# Reading the interface of a nanobody against HopJ

The target is the HopJ type III effector protein.

Target sequence: MAQELLAQLQAGTAKFSDVLAYIEARYQHTPTAFQNGAQQNAATENQGSAKVFSFAKLQGLDQAQTLSLFAEHYASVLATPEGTDHQNIRQFMQNGWDGVKFEGQALTEK

Starting nanobody, numbered sequentially along the chain: QVQLQESGGGLVQAGGSLRLSCAASGTFIRFIVLGWYRQAPGKEREFVAAILSEDLTFYADSVKGRFTISRDNAKNTVYLQMNSLKPEDTAVYYCAVFALDRRRRELKYYWGQGTQVTVSS

Folding the sequences together gives this model.
């Protein structure tokens, strides 16, 4: 499942909106709060990141594969090493999976 | 503690090729991102390419299809193969890694000193 999406991202044919659409076609999303390193995300915040992290965890993706799912947003982070935007990406770069903790189940299979 | 040394720069005619190397040394073991950036005179430093794992690479649009990043884990070395070079590729090229700073116990970017690439028309 995830390998098709990763291949599209590697080929440069997928955007972040395509990643979200891929996940939403296969999973029902429930807004869920989660901690990611120093970034606390309420259930009303950053739910695109919630979908990516939940999907990546279910698929058993490592840190590098998970970062690639952020597509052009990860490219923007790479372009701005001193930046402070995209904190969920930057925090995941710092802490990896050890820093991610969900308060519930954000994705369930359809 | 992480030390980076670039090599392979030089003068080349447009349409030519160069291969840059970046050797990483020090007591650090884990790299999260290995990449190349460049800075032309009077411009801000810009992203060129990065590698997260053997098969996961990212490229700036301006170099996609012409440049290839790769790594040799046994030698702690990252490479940038630059083909079909254009005068606008002229810049100082910097190797960068996102890696553990043992003194601060946090991940941060480390930068090399840079290697000049000059592409003549």
């Amino acid at each position: 499942m995830a390998q098709e999406l990763l291949a599209q991202l590697q080929a440069g044919t997928a955007k972040f909106s395509d990643v979200l659409a891929y996940i939403e076609a296969r999973y029902q999303h429930t807004p869920t709060a989660f901690q990611n390193g120093a970034q606390q995300n309420a259930a009303t915040e950053n739910q695109g990141s919630a979908k990516v992290f939940s999907f990546a965890k279910l698929q058993g993706l490592d840190q590098a594969q998970t970062l690639s799912l952020f597509a052009e947003h990860y490219a923007s982070v790479l372009a701005t090493p001193e930046g402070t935007d995209h904190q969920n990406i930057r925090q995941f770069m710092q802490n990896g999976w050890d820093g991610v903790k969900f308060e519930g189940q954000a994705l369930t299979e359809k | 503690q992480v030390q980076l040394q670039e090599s392979g720069g030089g003068l080349v005619q447009a349409g030519g090729s160069l291969r840059l190397s970046c050797a990483a040394s020090g007591t650090f073991i884990r790299f999260i991102v290995l990449g190349w950036y460049r800075q032309a005179p009077g411009k801000e430093r810009e992203f060129v390419a990065a590698i997260l794992s053997e098969d996961l690479t990212f490229y700036a649009d301006s170099v996609k299809g012409r440049f290839t990043i790769s790594r040799d884990n046994a030698k702690n070395t990252v490479y940038l193969q630059m083909n079909s070079l254009k005068p606008e590729d002229t810049a100082v090229y910097y190797c960068a890694v996102f890696a553990l700073d043992r003194r601060r116990r946090e991940l941060k970017y480390y930068w090399g000193q840079g290697t000049q690439v000059t592409v003549s028309s």

All structures and binding effects described here are computed, and none is measured.

## CDR2 and CDR1

Variant 1. What happens when the binder's CDR2 loop receives L52V and D55G?

Result: The variant is predicted to bind more tightly and becomes the parent, the design on which further mutations are made. L52 lies against target A64, L67 and Y74, while the shorter valine keeps only Y74. D55 grazes target Q10, and G55 has no lasting contact. Nearby, binder F58 gains target A75, binder L56 moves from target Q65 to Q10 and S68, and binder T57 loses its hydrogen bonds to Q10. Smaller residues may let the loop settle better, but this pair does not separate their effects.

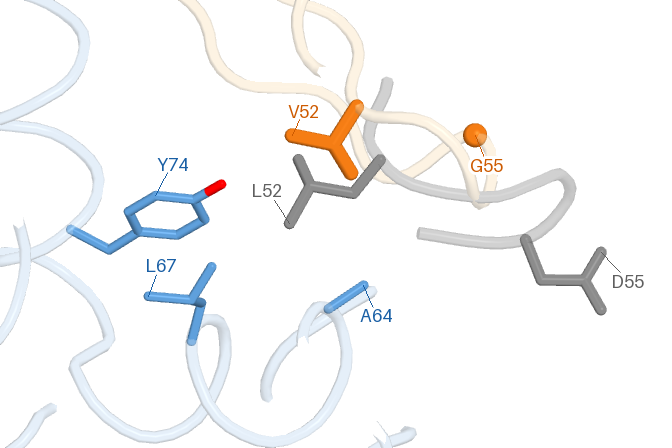
L52V and D55G, with old side chains in gray, new ones in orange, and target A64, L67 and Y74 in blue. The close-ups each come from a single predicted structure, whose polar contacts are dashed; only those that persist from model to model count as bonds in the text.

Variant 2. How do the CDR2 mutations E54Y and F58L affect this parent?

Result: There is a large predicted loss, and the parent stays. Y54 removes a negative charge near target D62 and trades contact with target A64 for L6 and Q65. The ring of F58 covers target Y74, A75 and L78, whereas leucine reaches only A75. Uncovering this hydrophobic patch probably outweighs any relief of charge repulsion, though either mutation could contribute.

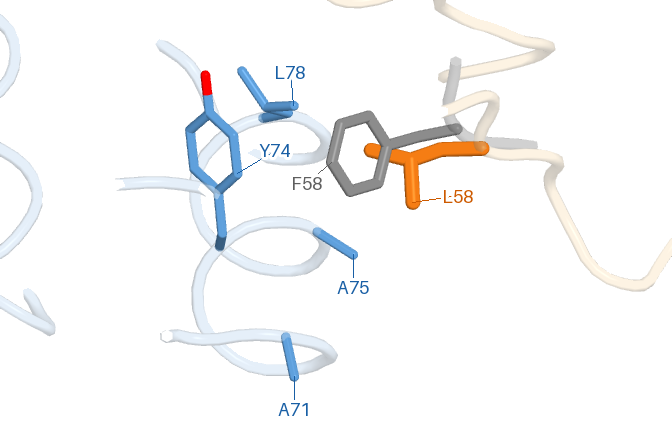
F58L beside target A71, Y74, A75 and L78.

Variant 3. What does shortening a CDR2 side chain with L56V do?

Result: The variant is predicted to bind more weakly and is dropped. Leucine rests against target Q10 and S68, but valine only brushes them. It is a carbon shorter and seems to lack the necessary reach.

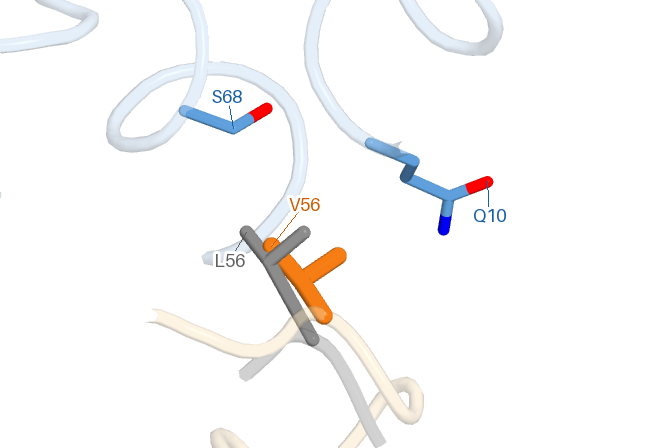
L56V beside target Q10 and S68.

Variant 4. What follows from placing an aromatic ring in CDR1 with V33Y?

Result: A large predicted loss rules it out. V33 sits against target L78, and with tyrosine the binder cannot be placed reliably. There are no new contacts to interpret, but a plausible inference is that the ring is too bulky for the space.

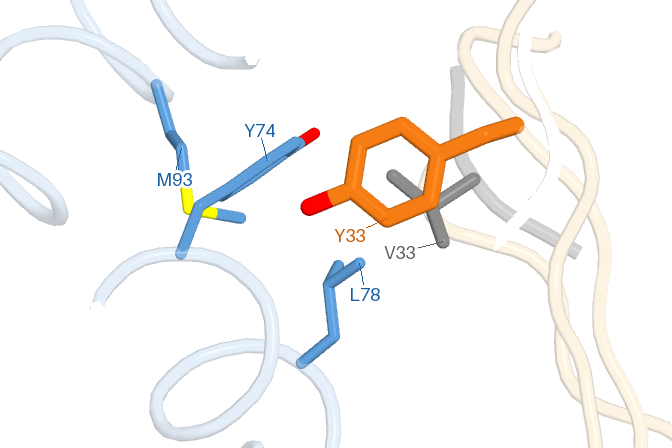
V33Y with target Y74, L78 and M93.

Variant 5. How does the binder respond to F58M, a flexible hydrophobic replacement in CDR2?

Result: It is predicted to bind much more weakly, so F58 stays. Methionine still meets target Y74 and A75 but misses L78. A hydrogen bond gained between binder T57 and target Q10 does not compensate. This single mutation suggests that the ring's broad, flat shape matters beyond its hydrophobicity.

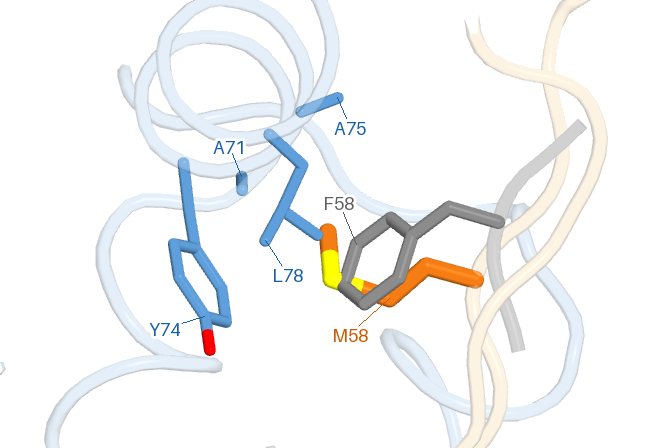
F58M beside target A71, Y74, A75 and L78.

## CDR2 and the CDR3 aromatics

Variant 6. What is the effect of adding acids, L56E in CDR2 and Y109E in CDR3?

Result: The predicted loss is large, and neither is kept. In the parent, L56 contacts target Q10 and S68, and Y109 lies against target P81. The variant has no dependable binding arrangement. Carboxylates are costly to remove from water, which could make either position a poor home for one.

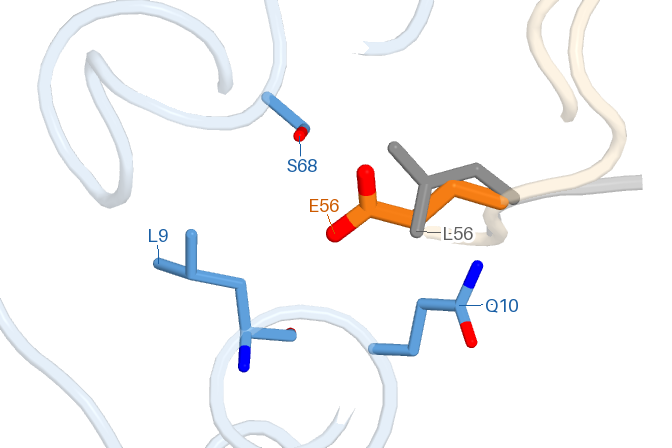
L56E laid onto the parent's pose, with target L9, Q10 and S68.

Variant 7. What about a positive charge in CDR2, from F58R?

Result: The variant is predicted to bind far more weakly and is set aside. Its position on the target is uncertain. Arginine's charged tip is probably ill suited to the surface of target Y74, A75 and L78 that phenylalanine covers.

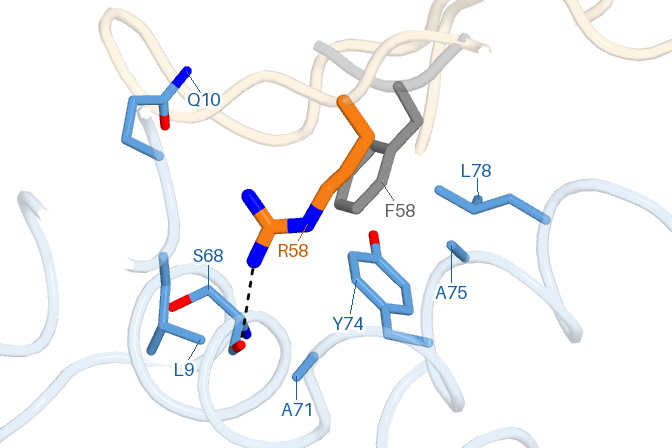
F58R with nearby target residues, including Q10, S68, Y74 and L78.

Variant 8. How does F58D in CDR2 fare together with Y109L in CDR3?

Result: The pair brings a large predicted loss and is discarded. The rings facing the target's Y74 patch and its P81 are both gone, and no trustworthy complex emerges. A short, charged aspartate seems a poor match for that patch, although the share due to Y109L is unknown.

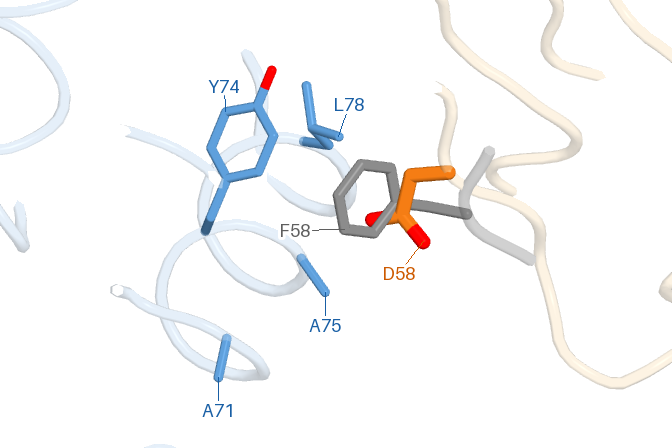
F58D with target A71, Y74, A75 and L78.

Variant 9. What do F98L and Y109F, both in CDR3, do together?

Result: Predicted binding is much weaker, and the parent stands. In the parent, F98 contacts target M93 and Y109 contacts target P81, but the variant's placement is too uncertain to read. The missing ring at 98, the missing hydroxyl at 109, or both could be responsible.

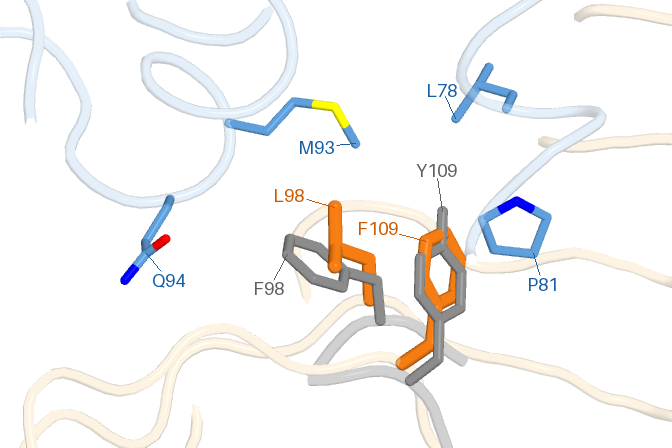
F98L and Y109F with target L78, P81, M93 and Q94.

Variant 10. What happens with F58I in CDR2 and Y109H in CDR3?

Result: A large predicted loss leaves the parent in place. H109 still meets target P81, but I58 retains only target Y74, giving up A75 and L78. Binder Y37, in the framework, also loses contact with P81. Binder T57 gains hydrogen bonds to target Q10 and binder F98 reaches L78, without making up the difference. Poorer coverage at 58 is a likely contributor, though it is not isolated here.

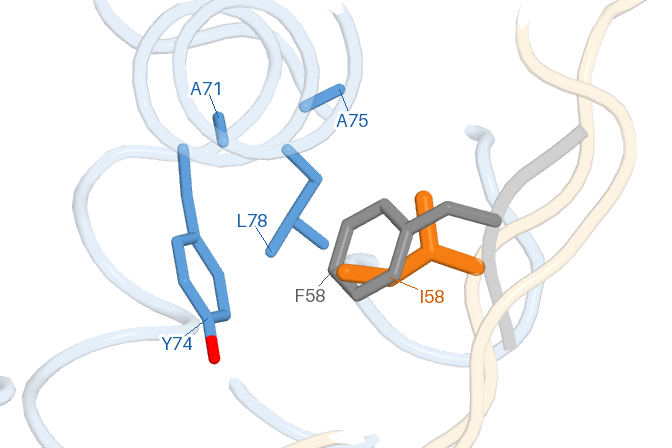
F58I beside target A71, Y74, A75 and L78.

Variant 11. How does a larger CDR3 ring, Y109W, change things?

Result: There is a predicted gain, and this variant becomes the parent. Tryptophan keeps tyrosine's contact with target P81 and adds a hydrogen bond to that residue's backbone. Proline sits well against aromatic faces, and the indole offers both a broad face and an NH donor, which plausibly explains the gain.

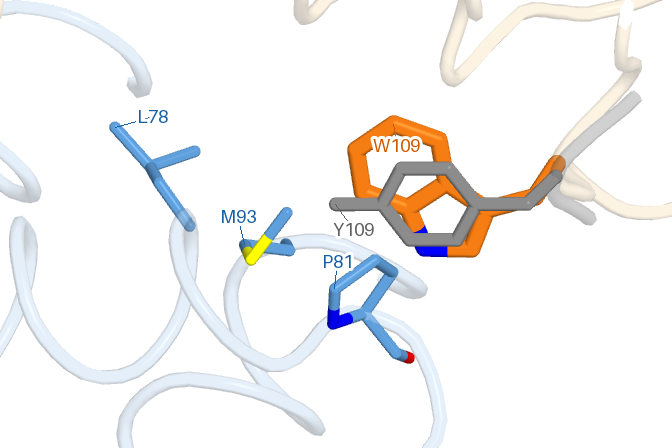
Y109W beside target L78, P81 and M93.

## Along CDR2 and the middle of CDR3

Variant 12. What comes of A50M in CDR2 combined with E106H in CDR3?

Result: The variant is predicted to bind much more weakly and is not kept. A50 only skims target L78, while methionine presses against it. Binder position 106 brushes target Q94 before and after. These contacts do not explain the loss, though crowding around L78 is one possibility.

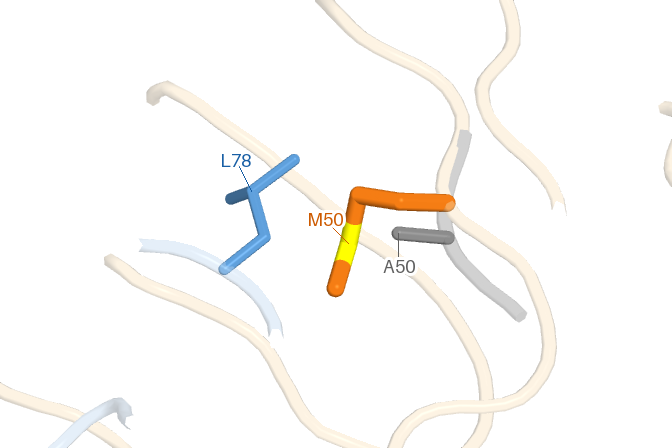
A50M beside target L78.

Variant 13. What does an acid in CDR2, S53D, contribute?

Result: Predicted binding is about the same, and S53 stays. Aspartate makes fuller contact with target A64 than serine does, but brings a negative charge near target D62. The two effects may cancel.

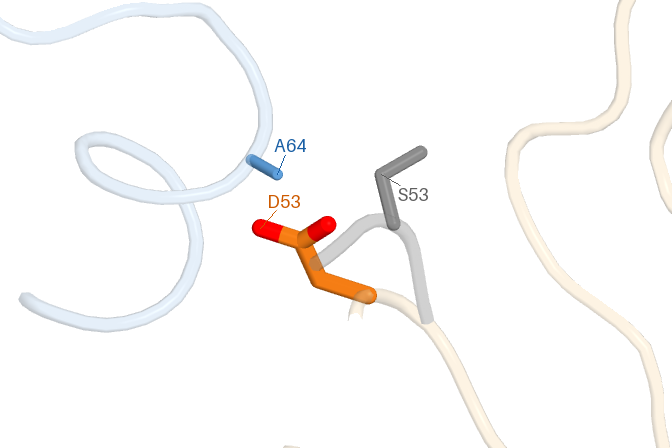
S53D beside target A64.

Variant 14. What happens when V52L restores the starting residue in CDR2?

Result: The reversal gives a predicted loss, so valine remains. In this parent V52 touches target Y74 and L78, whereas leucine touches only Y74. The compact valine apparently fits better, which supports a role for L52V in variant 1.

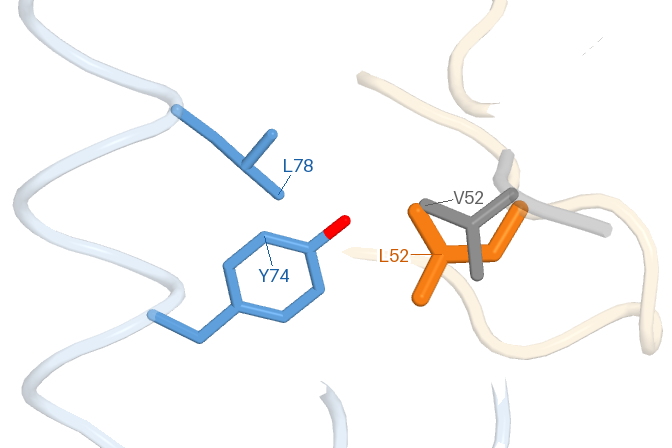
V52L beside target Y74 and L78.

Variant 15. How does F58V in CDR2 fare alongside E106N in CDR3?

Result: The predicted loss is large, and both are dropped. V58 has no lasting contact with the target, giving up target Y74, A75 and L78. Where E106 grazes target Q94, N106 forms a hydrogen bond to the backbone of target N95. That bond seems unable to offset the missing ring.

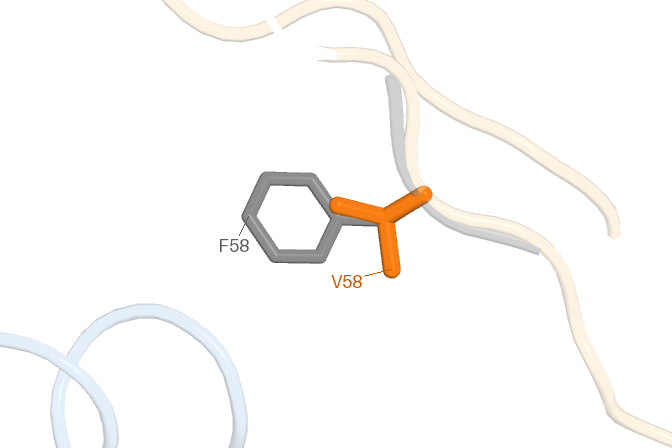
F58V with the parent laid onto the variant's pose, and no target residue near enough to draw.

## Around target M93 and Q94

Variant 16. What is the effect of S53W in CDR2 with L107T in CDR3?

Result: There is little predicted change, and the parent is retained. S53 lightly touches target A64, while W53 finds no steady partner. T107 preserves leucine's contact with target Q94 and the hydrogen bond to it from the binder's backbone. Both positions appear tolerant, although opposing effects could be hidden.

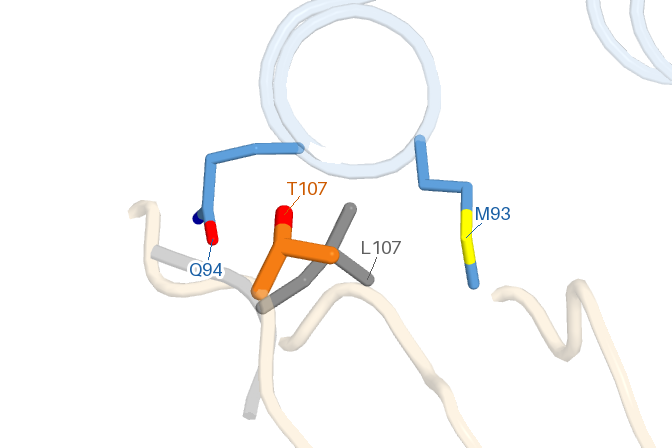
L107T beside target M93 and Q94.

Variant 17. How does CDR3 respond to the proline of L107P?

Result: The variant is predicted to bind about as tightly as the parent and is not adopted. Proline still rests against target Q94, but the backbone hydrogen bond disappears. That bond may be worth little, or proline's rigidity may make up for it.

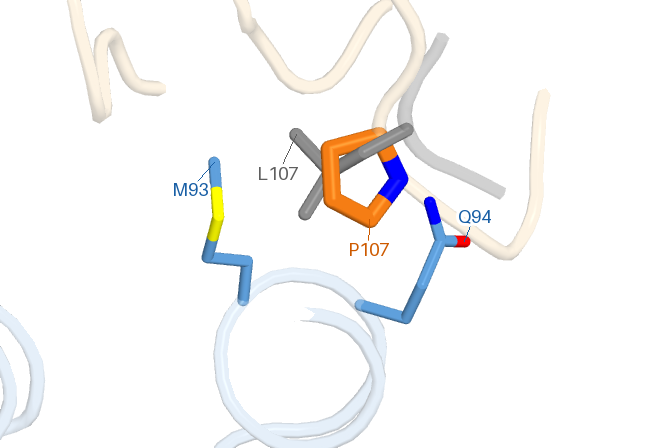
L107P beside target M93 and Q94.

Variant 18. What does an extra carbon in CDR1, from V33I, do?

Result: Predicted binding is essentially unchanged, and V33 stays. Isoleucine keeps the contact with target L78, while binder F58 loses target A75. Taken with V33Y, this suggests room for a slightly larger aliphatic group but not for tyrosine's ring.

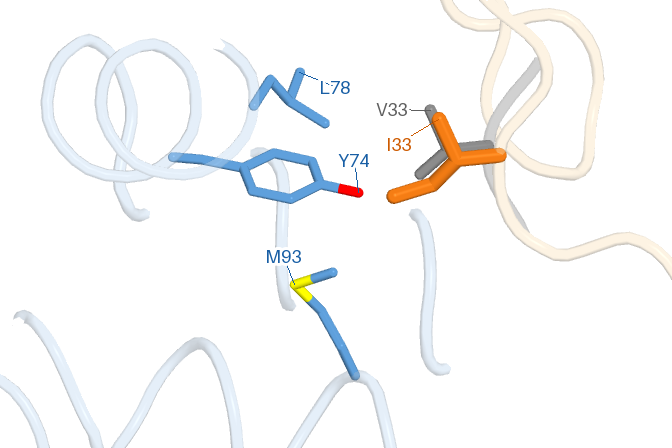
V33I beside target Y74, L78 and M93.

Variant 19. What follows from R105S and E106D in CDR3?

Result: The variant is predicted to bind more tightly, and both mutations are kept. Neither arginine nor serine at 105 holds a target contact, and either acid at 106 only grazes target Q94. The contacts do not explain the gain. Altered charge or loop shape might, but neither mutation can be credited alone.

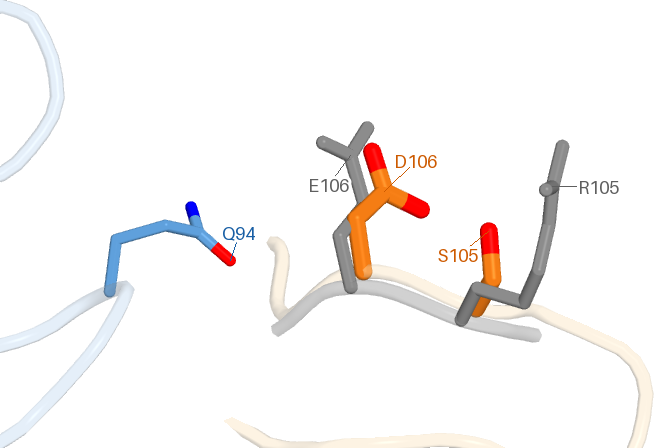
R105S and E106D with target Q94.

## What HopJ wants from a binder

Variant 19 is the best design overall. It carries L52V, D55G, R105S, E106D and Y109W, and is predicted to bind much more tightly than the starting nanobody, with a confidently modelled interface.

Final sequence: QVQLQESGGGLVQAGGSLRLSCAASGTFIRFIVLGWYRQAPGKEREFVAAIVSEGLTFYADSVKGRFTISRDNAKNTVYLQMNSLKPEDTAVYYCAVFALDRRRSDLKWYWGQGTQVTVSS

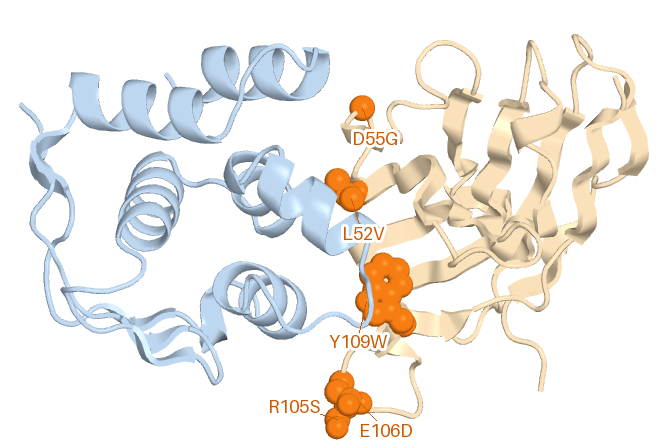
The whole final complex, with the target in pale blue, the binder in pale orange, and side chains that differ from the start as orange spheres.

The predictions favor a closely fitted hydrophobic cover over target Y74, A75 and L78. Binder F58 is central, since every variant replacing it shows a large predicted loss. Around it they favor valine at 52, valine or isoleucine at 33, and leucine's reach at 56 toward target S68. Binder G55 and T57 form hydrogen bonds to target Q10 in the final model, but such bonds from T57 do not rescue variants lacking F58.

At target P81, the predictions favor binder W109, which combines an aromatic face with a hydrogen bond to the target's backbone. Framework aromatics complete this surface, though none is varied here: binder Y37 and W111 meet P81, Y37 also bonds to the backbone of target L78, and binder F47 lies on target L78 and A79. Binder F98 covers target M93 and Q94 and seems worth keeping, although it is only changed as part of a pair.

Binder positions 53 and 107 appear permissive, and S105 with D106 is favored as a pair. The predictions argue against aliphatic or charged replacements at 58 and against tyrosine at 33. Less certainly, because the mutations come in pairs, they also discourage extra bulk at 50 and acids at 56 or 109.